Mutating a minibinder against a Triticinae sulfotransferase

A tryptophan on one of the target's helices stands out at this site, among prolines, other hydrophobic side chains and scattered charges. The target is a sulfotransferase from Triticinae, and the binder is a helical minibinder of 81 residues. Nothing here is measured: structures and outcomes alike are computed predictions.

Target sequence: MSLACALAGGPAAFKDVFVDSRHDPPLPLPKKDHSGGDGDGDALTSNPMTGQRLYQGTWVMEGWIPGIVQIQNGGGFTPRRGDVILASPPKCGTTWLKALAFATMARGAHPPAAPDHPLLRHTPHDCVPFMEVIVSGGWGSKLDALPSPRLLSTHMPYSTLPASITKNPDCKIVYICRDPKDMVVSMWHFLRHPRPNLSFNDMFELTCEGRSLCGPFWDHILGYWNAGKTMSGDEGQPEMTSAAVLFLRYEEMIKDPANNVRKLARFVGQPFSAAEEETKVVDDIVDLCSFEKLSSLKVNKAGPVVFTKYPRESYFRRGGVGDWMNHMTPEMAHRFDALLQSKFHGSGLDLL

Starting binder: KTIKELQFAVYNDKEFQKALKYVKTLEIFKEKLRKIVKKLKKAGFSKDDIEDVIFMFMGFYPRLSLLSDKEQEEITDIIKS

At the start, binder Q7, F8 and Y11 on helix 1 lie along the target stretch from H193 to P196. On helix 4, binder M56, F57 and F60 gather around target P194. The following binder loop sets L66 against target W139, and binder E71 forms a salt bridge with target R22. This design is the first reference, meaning the best so far, from which each variant is made.

Against the reference, Y11H with L64M and Q72R likely loses on binding. The variant cannot be placed reliably, so its contacts are unknown. In the reference, binder Y11 rests on target R195 and P196, while binder L64 and Q72 both graze target K309. An arginine near that lysine could be repelled, but the mutations cannot be judged separately.

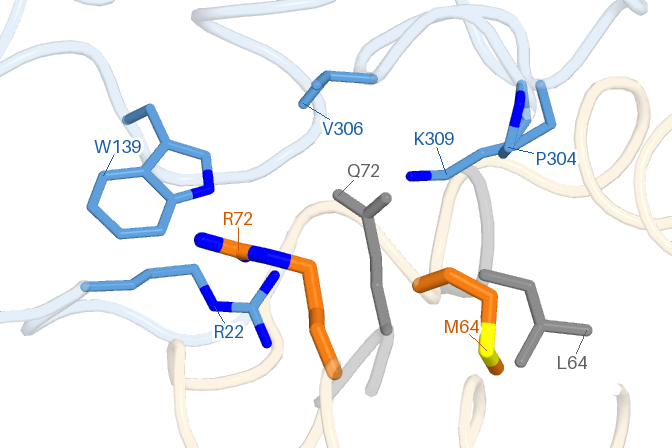
Q72R and L64M laid onto the earlier pose, with old side chains gray, new ones orange, and target R22, W139, P304, V306 and K309 blue. Throughout, dashed lines are the polar contacts of just the one model drawn; the text goes by what most predictions agree on, which may be fewer bonds.

The F8L, G59L, P62T form of the binder is predicted to grip the target less tightly. Binder F8 had leaned on target P196 and binder P62 on target G63, with binder G59 just reaching target K309. No dependable arrangement emerges afterward. Replacing glycine and proline may disturb the backbone where helix 4 runs into the loop.

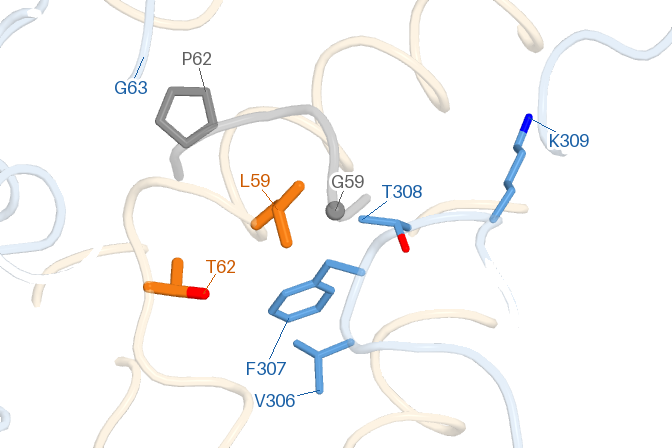
G59L and P62T, with target G63 and V306 through K309.

Following F8L, F55L and S65P, predicted binding is reduced. The binder's phenylalanines had covered target P196 and P304, and its S65 had skimmed target V133 and V306 through K309. The new placement is uncertain. Smaller side chains may cover the prolines less well, or the added proline may strain the loop.

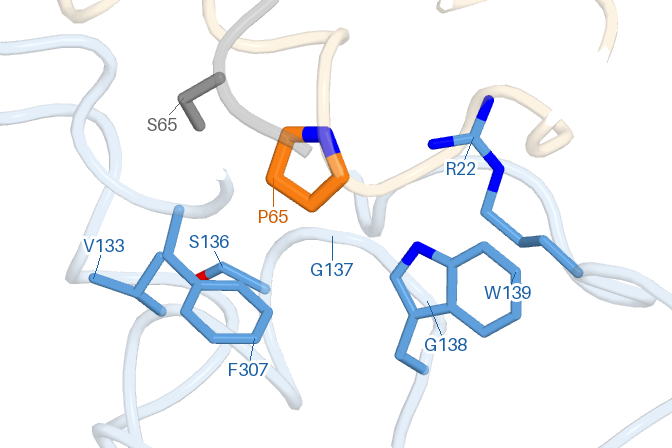
S65P laid onto the earlier pose, with target residues including V133, W139 and F307.

My read on M58E, L66E and Q72D: probably a loss in affinity. Binder M58 and Q72 were marginal contacts, but L66 nestled among target V133, I134, W139 and F307. Burying a carboxylate there would be costly, a plausible cause that stays unconfirmed with mutations combined and no trustworthy pose.

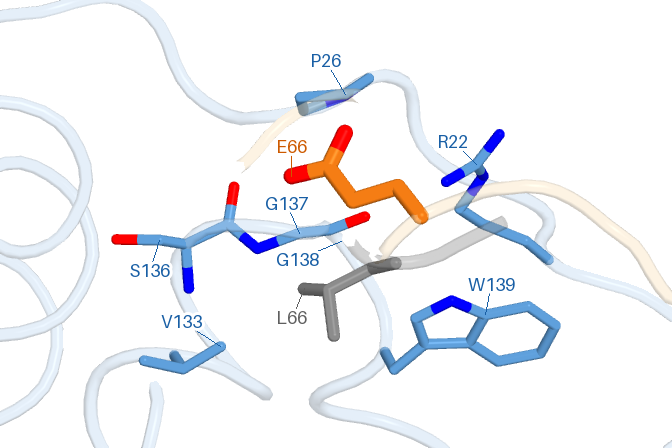
L66E laid onto the earlier pose, with target residues including R22, V133 and W139.

Adding F60S to the binder is expected to make binding weaker. The binder's ring had sat among target M61, F190, L191, P194 and Y310, and with serine the complex is no longer well defined. A small polar side chain presumably cannot fill this hydrophobic patch. The starting design remains the reference.

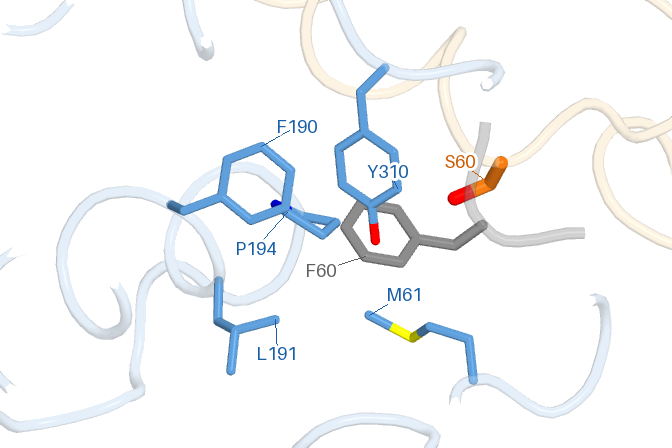
F60S, with target M61, F190, L191, P194 and Y310.

Against the reference, Q72E likely wins on binding. Binder Q72 only brushed target P304, V306 and K309, and E72 holds no lasting contact. The binder shifts, bringing its Y22 onto target L29 and taking its M56 off target P311. Attraction toward target K309 is conceivable, but the local contacts do not explain the gain. The earlier Q72D came with other mutations, so it is no clean test of charge. Q72E is carried forward.

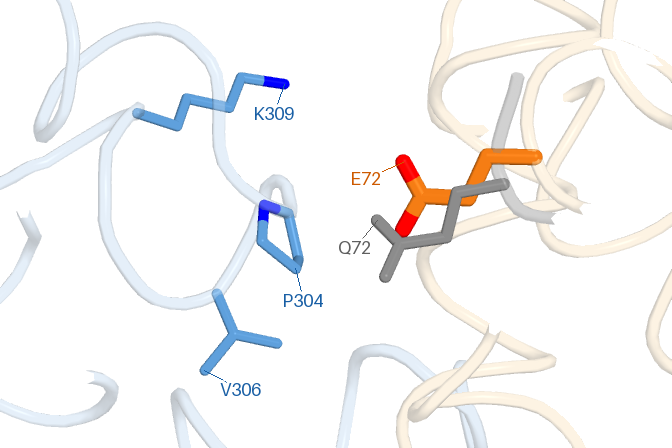
Q72E, with target P304, V306 and K309.

The E71D form is modelled to hold the target less tightly. Binder E71 had paired with target R22, whereas D71 finds no steady partner, probably because aspartate is one carbon shorter. The binder moves, and although its M56 regains target P311, it loses the salt bridge from its K21 to target E62 and its packing against target L29 and S136. E71 stays.

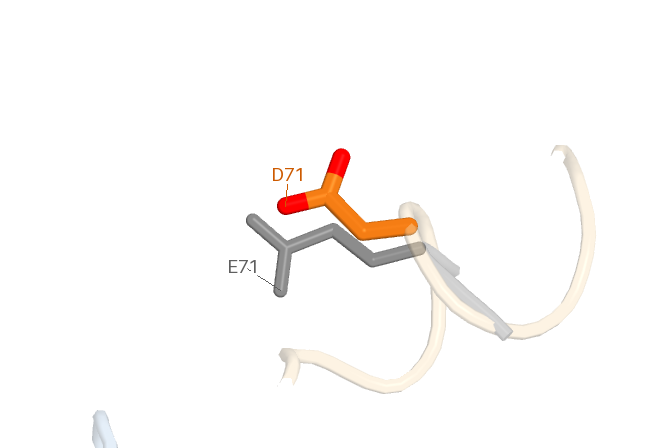
E71D, with the old binder laid onto the new pose and no target residue close enough to draw.

With F8L, V10I and M56I, computed binding is enhanced. Binder L8 keeps target P196 but gives up N197, binder I56 keeps target H193 but gives up P194, and position 10 has no stable contact either way. The backbone hydrogen bond from binder L66 to target W139 also disappears. These losses do not account for the improvement, and no single mutation can take the credit. All three enter the reference.

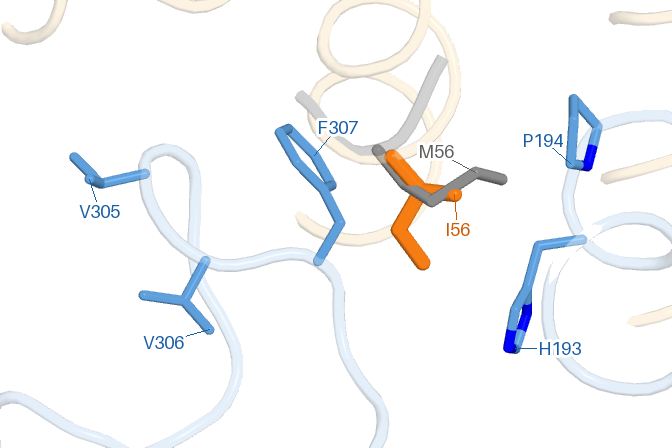
M56I, with target H193, P194 and V305 through F307.

My read on P62T: probably a large loss in affinity. Binder P62 had fitted against target G63, V133 and S136, and the threonine variant has no convincing placement. Proline likely supplies both a compact nonpolar surface and a backbone restraint that shapes the loop. P62 is retained.

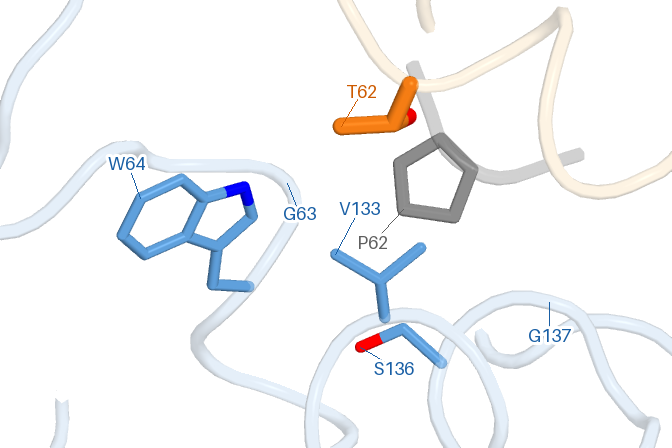
P62T laid onto the earlier pose, with target G63, W64, V133, S136 and G137.

Introducing Y11L should weaken binding, according to the prediction. Binder Y11 spanned target R195 and P196, while leucine reaches only R195. Binder L66 picks up target F307, apparently too little to offset the lost cover over the proline. The reference is unchanged.

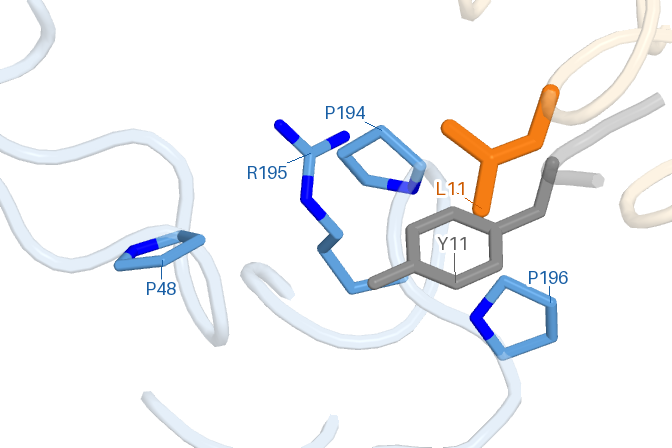
Y11L, with target P48, P194, R195 and P196.

Against the reference, I56F with F60V and D69Q likely loses heavily on binding. Binder I56 had met target H193, binder F60 had lain against target M61, F190 and P194, and binder D69 had just reached target K15. The variant's contacts cannot be read reliably. Losing the ring at position 60 is a suspect, given F60S, though crowding at 56 or the lost charge at 69 may contribute.

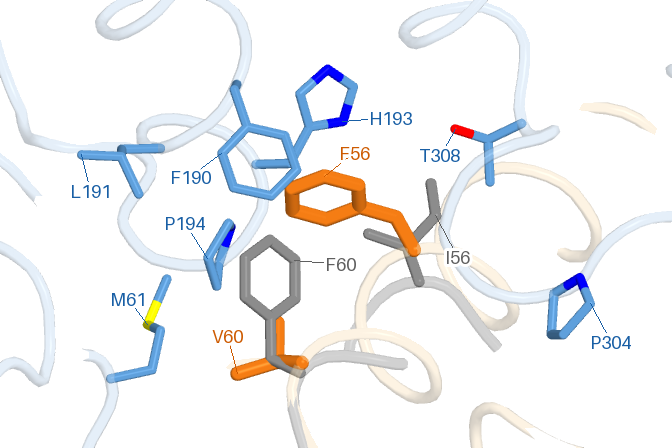
I56F and F60V, with target residues including M61, F190, H193 and P194.

The F55W form is predicted to grip less tightly. Binder F55 sat firmly against target P304, which the larger tryptophan only grazes. The binder shifts and its K21 loses the salt bridge to target E62, suggesting that the indole fits poorly here. F55 stays.

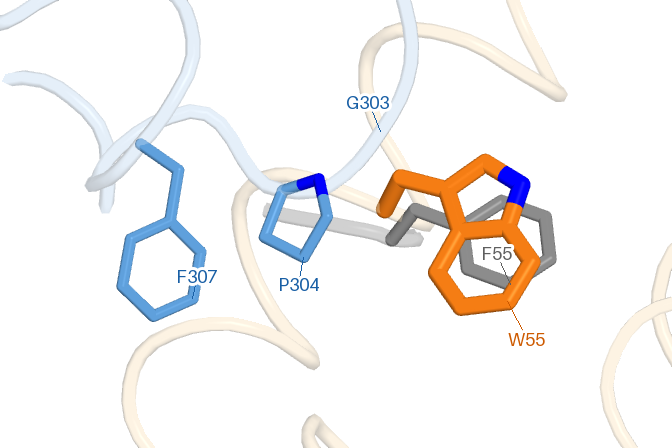
F55W, with target G303, P304 and F307.

Following L66Y, modelled binding is enhanced. Binder Y66 keeps leucine's contacts with target V133, I134 and W139, adds target F14 and P129, and hydrogen bonds to the backbone of target F130. Tyrosine seems to suit this patch because its ring extends the hydrophobic contact while its hydroxyl can reach a polar partner. L66Y is carried forward.

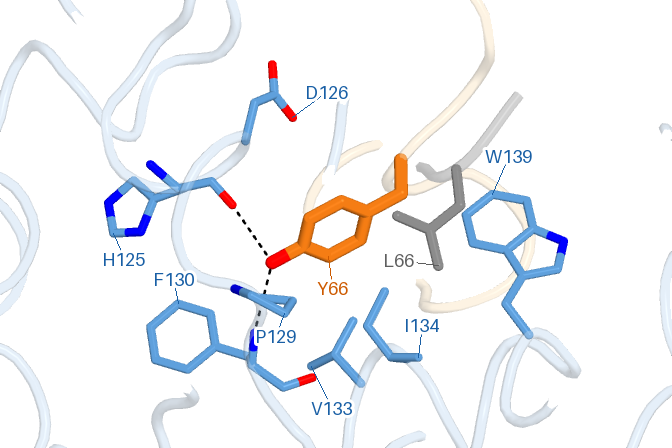
L66Y, with target residues including P129, F130, V133, I134 and W139.

My read on Y11V, S65A and S68P: probably a gain in affinity. Binder P68 lies against target W139, where serine had no steady contact. Binder A65 remains peripheral, and V11 trades tyrosine's packing for a light touch on target P194 and P196. Binder Y66 now hydrogen bonds to target K142, letting go of P129, F130 and V133. Proline against the tryptophan ring may outweigh the thinner contact at position 11, but no variant isolates it. All three are kept.

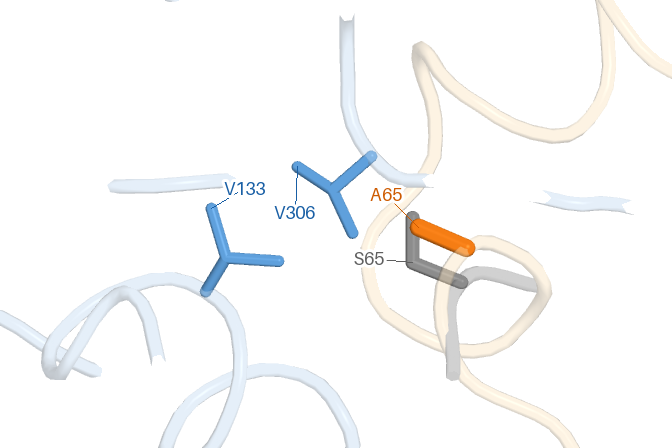
S65A, with target V133 and V306.

This last variant is the best overall, carrying F8L, V10I, Y11V, M56I, S65A, L66Y, S68P and Q72E. It is predicted to bind far better than the start, with a confidently modelled interface.

Final binder: KTIKELQLAIVNDKEFQKALKYVKTLEIFKEKLRKIVKKLKKAGFSKDDIEDVIFIFMGFYPRLAYLPDKEEEEITDIIKS

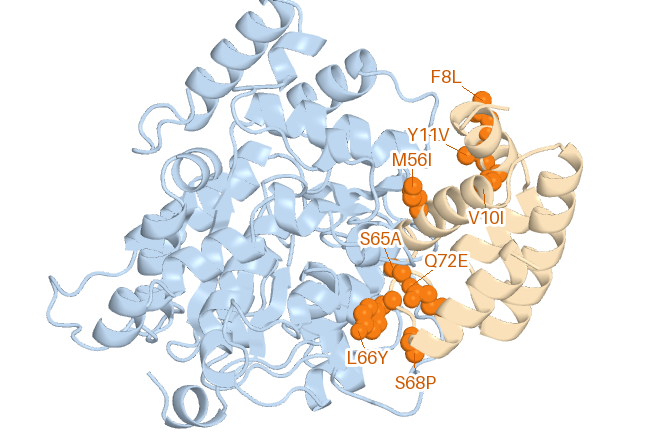
The final complex, with the target pale blue, the binder pale orange and side chains that differ from the start as orange spheres.

For this target, the predictions favor a hydrophobic interface edged with complementary charges. They favor phenylalanine at binder position 60 against target F190 and P194, phenylalanine at 55 against target P304, proline at 62 against target G63, V133 and S136, and tyrosine at 66 reaching target F14, I134 and K142. Binder L8, I56 and P68 cover target P196, H193 and W139 respectively, though each is supported only in combination. Glutamate is preferred at binder positions 71 and 72, although E71's salt bridge is absent from the final model, where binder K21 and D69 pair with target E62 and K15. The predictions argue against a small side chain at 60, threonine at 62, tryptophan at 55, aspartate at 71, leucine alone at 11 and, less certainly, a negative charge at 66.